The target was the minor capsid protein of Cohnella nanjingensis, possibly a single domain of it: MRERHVRWNIAQNPVEILLERTSKVRAGGGYRDEKSSHGPFTVRIYMASSAGANEKSSTVGTKNVSATFSLLADASADIRAGTDVTDRFEAAGVGSFEVSDVVPIMLQGEICGYQVKLEKVT

The starting binder was a nanobody, numbered here sequentially rather than by an antibody scheme: DVQLQESGGGLVQAGGSLRLSCAASGSISSFFRVGWWRQAPGKEREFVARISNSGDILLADSVKGRFTISIDSAENTLALQMNRLKPEDTAVYYCFAHDRRVYWGQGTQVTVSS

The two are predicted to dock like this:
């Protein structure tokens, strides 16, 4: 998917997000959290079904129906995941999210955008 | 379209106070959250404070205890009270309103001299 196709896809249902980033930095003999803000980024948020999951009734907790949230971003978005950095954002009417993974969309060795995996916090 | 207009910026001595205001063309209470970012020369824009439509307040660590954010619903204005100002607070201060989009004001200059 080329970069212009990524941007076109986002434009079909765009949301602007502001990231709150917590970074672990060395402080004496341990670590402390530093907070920073990033954005806005224009993105598309969507829900994806788990691959291979059986759809089950959610009435009484015999099975989990797993639904994951994902985010599509263009190549300019500085969205991070890792052990030393946590990105979070709030999306009106959808919820609060933590970024769990950032997977580049590659075409011919070029980054055209990012597929971002989200965990809903609330 | 939402229009945001900041006021109250200016030049102040270190240790002094300023009160910024932001007037909105639409109802401030209709937004998911409203607040302030700032941008110092040669730096990226950084978060200062926001208040959500549920009343939750978040302040950047660098301004905690010195800045206060509030909404005057009757006047439909957002305010930032800035006390014990430091030279590091020198920046253009931008009001923002956030729903599905982020709307910005044009900014107001705050300069803190030592």
């Amino acid at each position: 998917m080329r970069e212009r196709h990524v941007r076109w896809n986002i434009a079909q249902n765009p949301v602007e997000i502001l990231l709150e980033r917590t970074s672990k930095v060395r402080a004496g003999g341990g670590y402390r959290d530093e907070k920073s803000s990033h954005g806005p980024f224009t993105v598309r948020i969507y829900m994806a079904s788990s691959a291979g999951a059986n759809e089950k009734s959610s009435t009484v907790g015999t099975k989990n129906v797993s639904a994951t949230f994902s985010l599509l971003a263009d190549a300019s978005a500085d969205i991070r995941a890792g052990t030393d950095v946590t990105d979070r954002f709030e999306a009106a009417g959808v919820g609060s999210f933590e970024v769990s993974d950032v997977v580049p969309i590659m075409l011919q060795g070029e980054i055209c955008g990012y597929q971002v995996k989200l965990e809903k916090v609330t | 379209d939402v229009q945001l207009q900041e006021s109250g910026g200016g030049l102040v001595q270190a240790g002094g106070s300023l009160r910024l205001s932001c007037a909105a063309s639409g109802s401030i209470s209709s937004f998911f959250r409203v607040g302030w970012w700032r941008q110092a020369p040669g730096k990226e824009r950084e978060f200062v404070a926001r208040i959500s439509n549920s009343g939750d307040i978040l302040l950047a660590d660098s301004v905690k205890g010195r800045f206060t954010i509030s909404i005057d619903s009757a006047e439909n204005t957002l305010a930032l009270q800035m006390n014990r100002l430091k030279p590091e607070d020198t920046a253009v201060y931008y009001c923002f309103a956030h729903d599905r989009r982020v709307y910005w004001g044009q900014g107001t200059q705050v300069t803190v001299s030592s």

The site centred on the target's V15–L18 strand and the neighbouring E90–A92 and S37–P40 segments, mixing exposed backbone, hydrophobic side chains and glutamates. Initially, the binder's CDR3 ran along that strand, while its F32, R33 and R50 converged on target E90 and its framework W37 and W104 rested on S37–P40. All structures and effects below came from prediction and may not reflect real binding. Each mutant was compared with the parent, the best design up to that point.

## Mutant 1

Together, F32->L, L58->F and V102->A hurt predicted binding badly. In the parent, F32 lay against target E90 and A92, L58 in CDR2 grazed target E20, and V102 made a backbone hydrogen bond to target E16 while packing on L18 and P40. Alanine would fill less of that hydrophobic patch, but the mutant had no reliable pose to inspect.

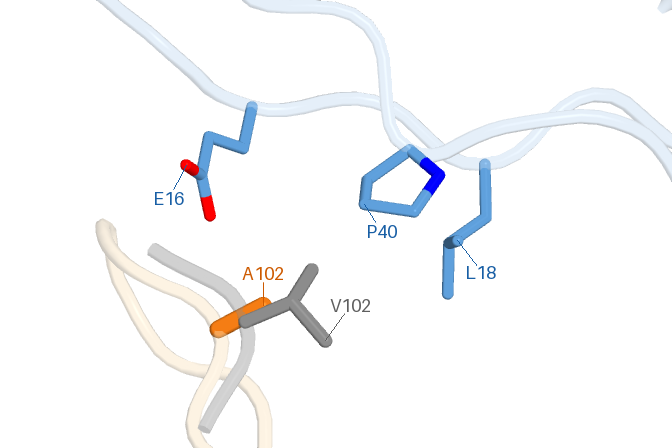
V102->A, laid onto the parent's pose near target E16, L18 and P40, with the old side chain gray, the new one orange and target residues blue. In every panel, a dashed line is a polar contact in that particular model; the description keeps to bonds found in a majority of the models.

## Mutant 2

With F32->Y and V102->M, computed binding fell far below the parent's, and the complex could not be placed confidently. Both side chains grew, so crowding was plausible, either against target E90 and A92 or against L18 and P40.

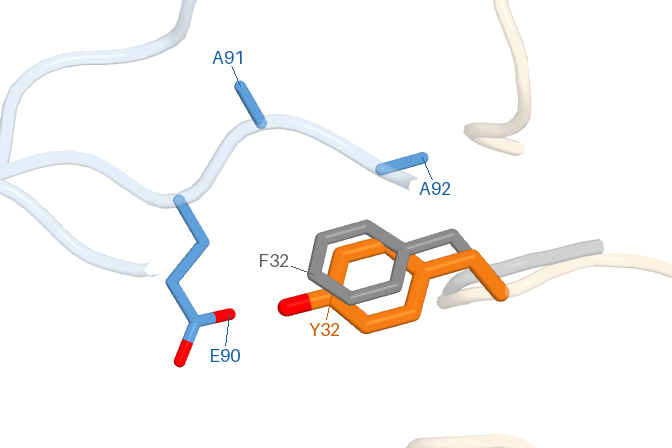
F32->Y, laid onto the parent's pose beside target E90, A91 and A92.

## Mutant 3

The modelled grip of the R33->H, R50->K mutant was about the same as before. Both arginines, in CDR1 and CDR2, had formed salt bridges with target E90. Lysine kept its bridge, while histidine hydrogen-bonded to and packed on the same glutamate, suggesting that other donors could satisfy this carboxylate. The parent was retained.

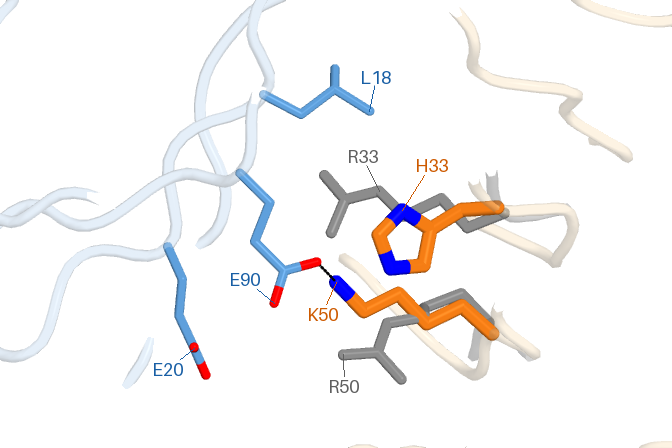
R33->H and R50->K with target L18, E20 and E90.

## Mutant 4

Grafting F32->L, S52->D and D99->G onto the parent improved its predicted grip. Locally, little changed: L32 still packed on target E90 and A92, position 52 made no lasting contact, and position 99 only brushed target A92.

The rest of the interface shifted. Binder R33 and R50 left target E90 for E20, L58 settled on target K35, and framework D61 formed a salt bridge with target R32. Binder W37 lost target L18, and R100 lost its hydrogen bonds. Removing D99's charge near an acidic surface may have helped, though no substitution was tested alone. This became the parent.

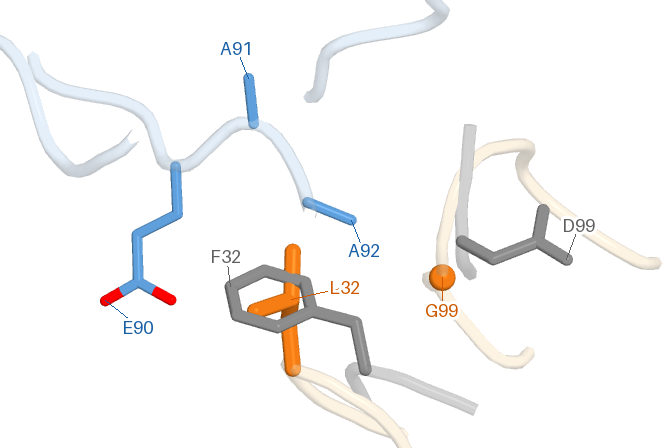
F32->L and D99->G near target E90, A91 and A92.

## Mutant 5

Relative to the new parent, L58->N with G99->S seemed to strongly disfavor complex formation, leaving no dependable model. Asparagine would be a poorer partner than leucine for the aliphatic stem of target K35, and serine might have restricted the CDR3 backbone near target A92.

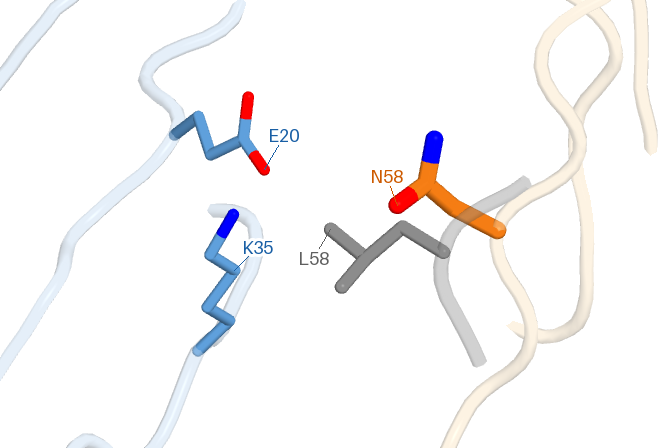
L58->N with target E20 and K35.

## Mutant 6

The pair L32->H and R100->V was predicted to hurt binding severely, and the pose became uncertain. Histidine put a polar ring where leucine had packed on target E90 and A92. R100 only skimmed target V15, E16 and A92 in this parent, so its contacts offered little explanation.

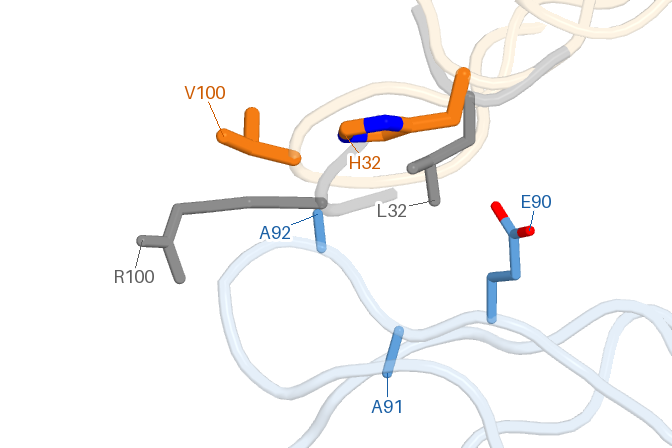
R100->V and L32->H, laid onto the parent's pose near target E90, A91 and A92.

## Mutant 7

With H98->R and V102->Y in CDR3, predicted binding dropped steeply. H98 had hydrogen-bonded to the target's E16 backbone and packed on I17 and L18, with V102 also lying against L18. No credible pose emerged, perhaps because the larger side chains held the loop off the strand.

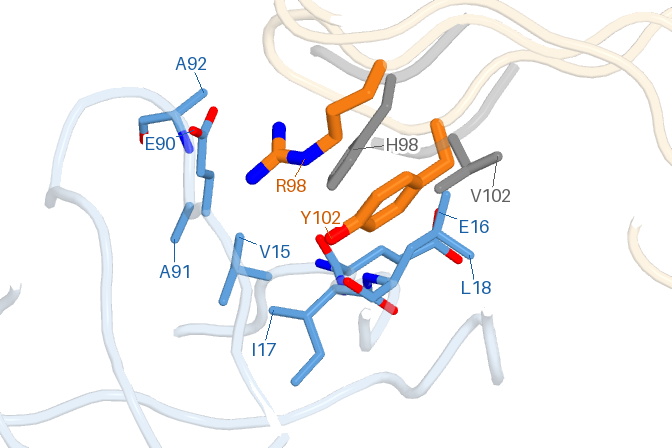
V102->Y and H98->R, laid onto the parent's pose along target V15–L18 and E90–A92.

## Mutant 8

The L32->H, R100->W mutant's computed grip was far looser than the parent's, again without a settled pose. Histidine at 32 had now fared badly alongside both a small and a large residue at 100. That cast suspicion on its fit against target E90 and A92, although both mutants also lacked the arginine.

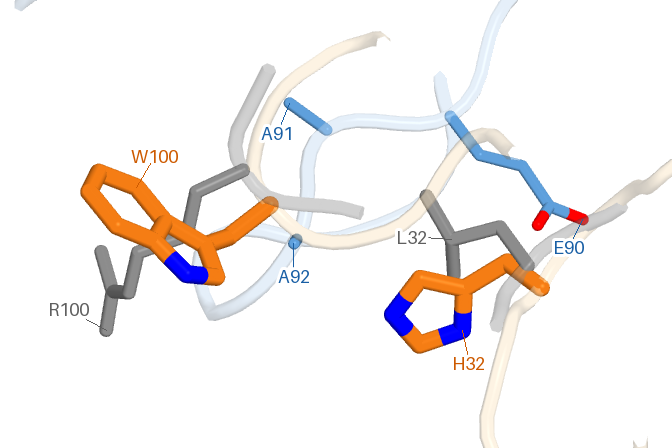
L32->H and R100->W, laid onto the parent's pose near target E90, A91 and A92.

## Mutant 9

Introducing L32->Y and L58->H greatly loosened the predicted grip. Two leucines, one against target E90 and A92 and the other against K35, gave way to rings bearing polar groups. Poorer nonpolar packing was a reasonable guess, but the model was too uncertain to confirm it.

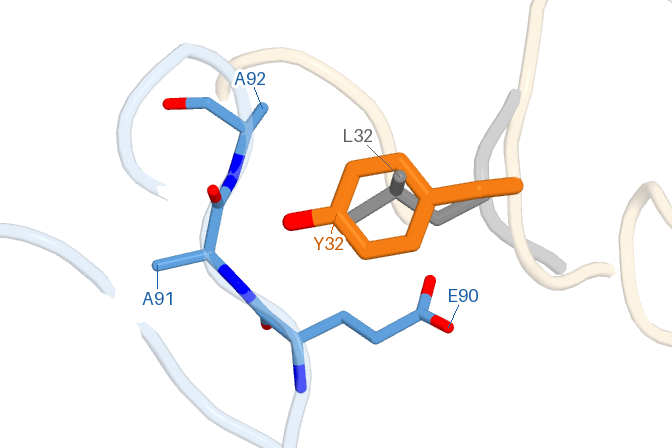
L32->Y, laid onto the parent's pose beside target E90, A91 and A92.

## Mutant 10

R33->H with L58->Q appeared to disfavor the complex, which had no well-defined pose. R33 had been hydrogen-bonding to the target's L18 backbone and pairing with E20, while L58 covered target K35. Histidine at 33 had been tolerated in mutant 3, so either the shifted interface or the polar glutamine may have made the difference.

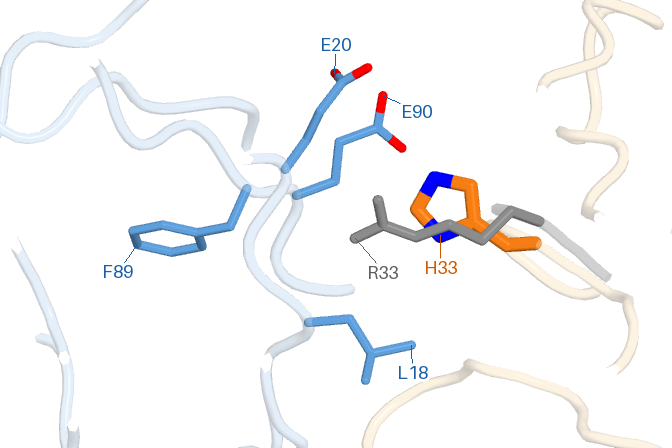
R33->H with target L18, E20, F89 and E90.

## Mutant 11

N53->S and R101->F together helped predicted binding greatly. Position 53 in CDR2 stayed clear of the target. In CDR3, R101 had scarcely reached target E16, whereas phenylalanine packed on both P14 and E16. An aromatic face suits a proline ring and a glutamate's methylenes, making F101 the likelier contributor.

Both substitutions were carried forward. In this new parent, R100 again hydrogen-bonded to target N13 and the backbones of P14 and E16.

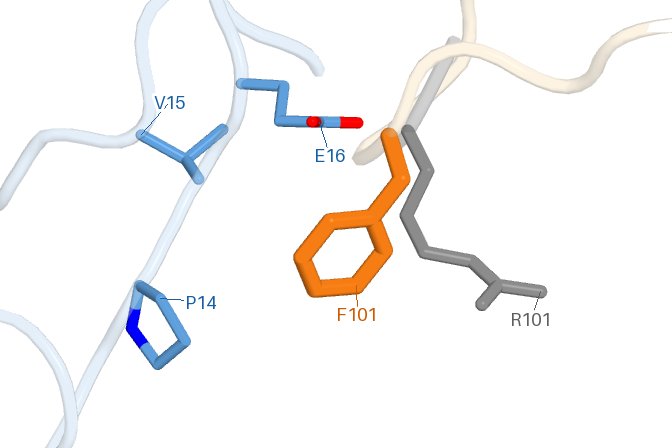
R101->F with target P14, V15 and E16.

## Mutant 12

With H98->Y, R100->V and F101->Y, modelled binding was far below the parent's. Y98 still packed on target I17 and L18, but traded the E16 backbone hydrogen bond for bonds to the L18 and E90 backbones. V100 kept none of arginine's hydrogen bonds, Y101 only grazed target P14 and E16, and V102 lost target P40. Although R33 gained a bond to the target's L18 backbone, CDR3 had apparently loosened along the strand.

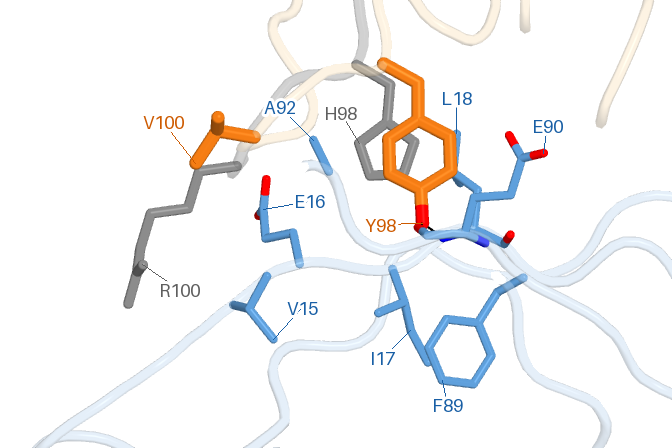
H98->Y and R100->V with target V15–L18, F89, E90 and A92.

## Mutant 13

The predicted grip of the L58->H, F101->Y mutant was much weaker than before, with no trustworthy pose. The substitutions added polarity against target K35 and against P14 and E16, respectively. Each had already appeared in a poor mutant, so neither could be singled out.

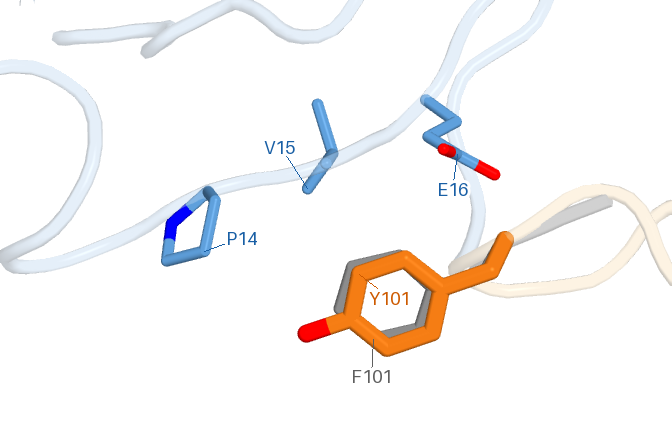
F101->Y with target P14, V15 and E16.

## Mutant 14

Grafting R100->Q, F101->N and V102->F onto the parent sharply loosened its computed grip and left the pose unresolved. These binder residues had followed the target from N13 to L18. Glutamine shortened the hydrogen-bond donor, asparagine removed the ring on target P14, and phenylalanine probably crowded target L18 and P40.

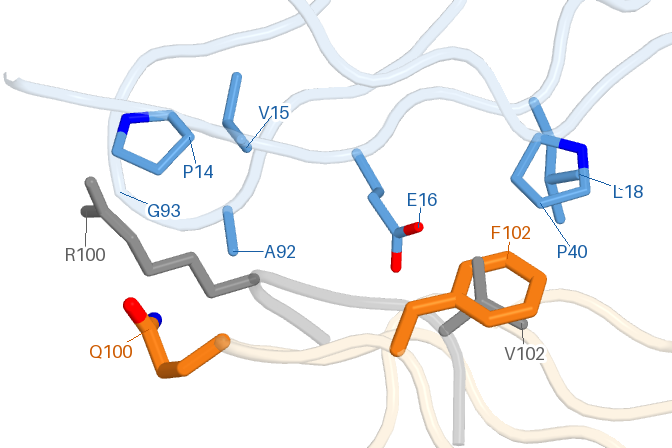
V102->F and R100->Q, laid onto the parent's pose near target P14, V15, E16, L18 and P40.

## Mutant 15

Relative to the parent, H98->Y with F101->R seemed to disfavor complex formation. Y98 packed on target L18 and E90 and bonded to the E90 backbone, but again gave up the E16 bond. R101 left target P14 and E16, merely brushing A92. Elsewhere, binder L32 lost target A91 and A92, and R100 lost target N13. New contacts, from R33 to target L18 and E90 and from W37 to L18, evidently did not compensate.

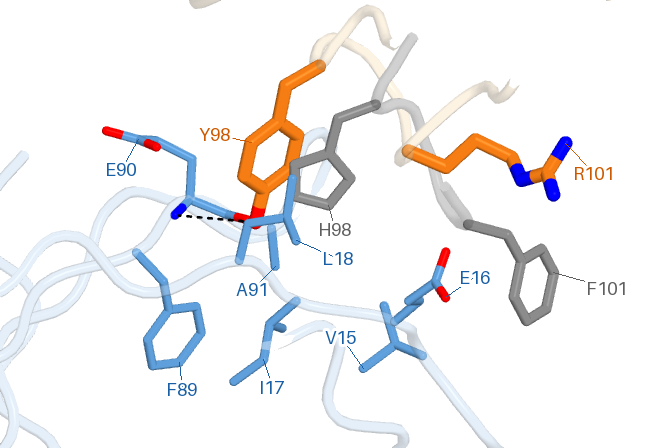
H98->Y and F101->R with target V15–L18 and F89–A91.

## Mutant 16

R33->N and R50->F were predicted to hurt binding heavily, and no convincing complex formed in the model. Both arginines had made salt bridges with target E20. Replacing them together probably left that carboxylate without a countercharge, and possibly beside a hydrophobic ring.

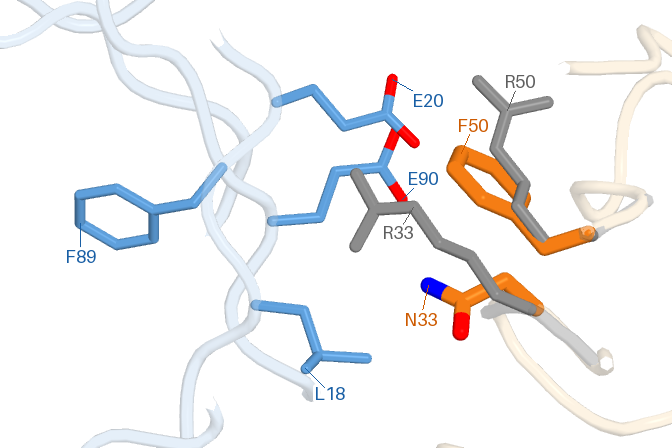
R33->N and R50->F, laid onto the parent's pose near target L18, E20, F89 and E90.

## Mutant 17

With R33->Q and H98->Q, predicted binding rose far above the parent's. Q33 gave up target E20 and only lightly touched L18, but R50 maintained its salt bridge. Q98 lost the packing on target I17, kept L18, and hydrogen-bonded to the backbones of both E16 and E90. Its flexible amide thus linked two target segments while retaining the E16 bond that tyrosine had lost. This plausibly drove the gain, though Q33 may have contributed. Both were kept.

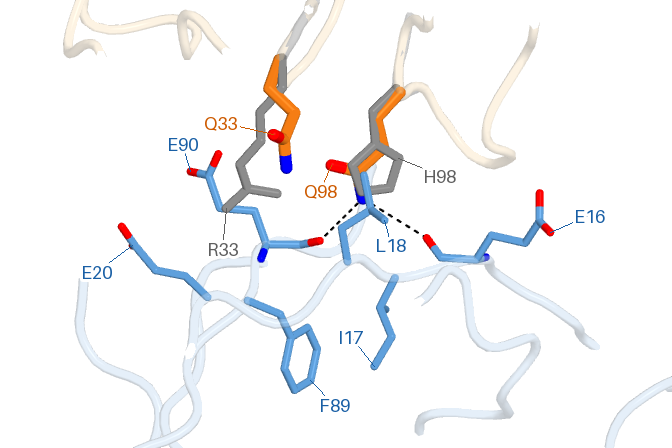
H98->Q and R33->Q with target E16, I17, L18, E20, F89 and E90.

## The resulting design

Mutant 17 was the best overall, with a confidently modelled interface and far better predicted binding than the start. It carried F32->L, R33->Q, S52->D, N53->S, H98->Q, D99->G and R101->F.

Its sequence was: DVQLQESGGGLVQAGGSLRLSCAASGSISSFLQVGWWRQAPGKEREFVARIDSSGDILLADSVKGRFTISIDSAENTLALQMNRLKPEDTAVYYCFAQGRFVYWGQGTQVTVSS

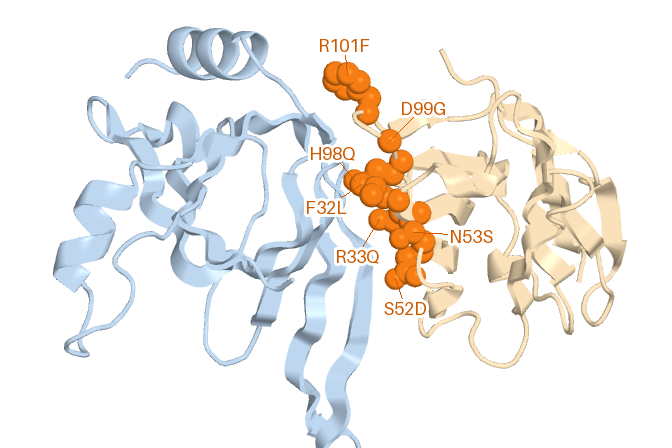
The final complex, with the target pale blue, the binder pale orange and side chains that differ from the start as orange spheres.

Above all, the predictions favored a CDR3 fitted closely to the target's N13–L18 stretch. That meant glutamine at binder position 98 bridging the E16 and E90 backbones, arginine at 100 bonding to N13, P14 and E16, phenylalanine at 101 over P14, and a compact valine at 102 against L18 and P40. Binder F96, W37, F47 and W104 supplied aromatic packing on target L18, S37, H38 and P40.

Around this core, they favored leucine at binder 32 against target E90–A92 and at 58 against E20 and K35, a positive charge at 50 for target E20, and D61 opposite target R32, despite the nearby like charge of E34. Position 33 needed no charge in the final design, where R50 remained.

They argued against polar rings at 32, replacing L58, tyrosine or arginine at 98, losing R100 or F101, resizing V102, and removing both positive charges facing target E20. Since the substitutions always came in combination, these preferences for individual positions remained inferences.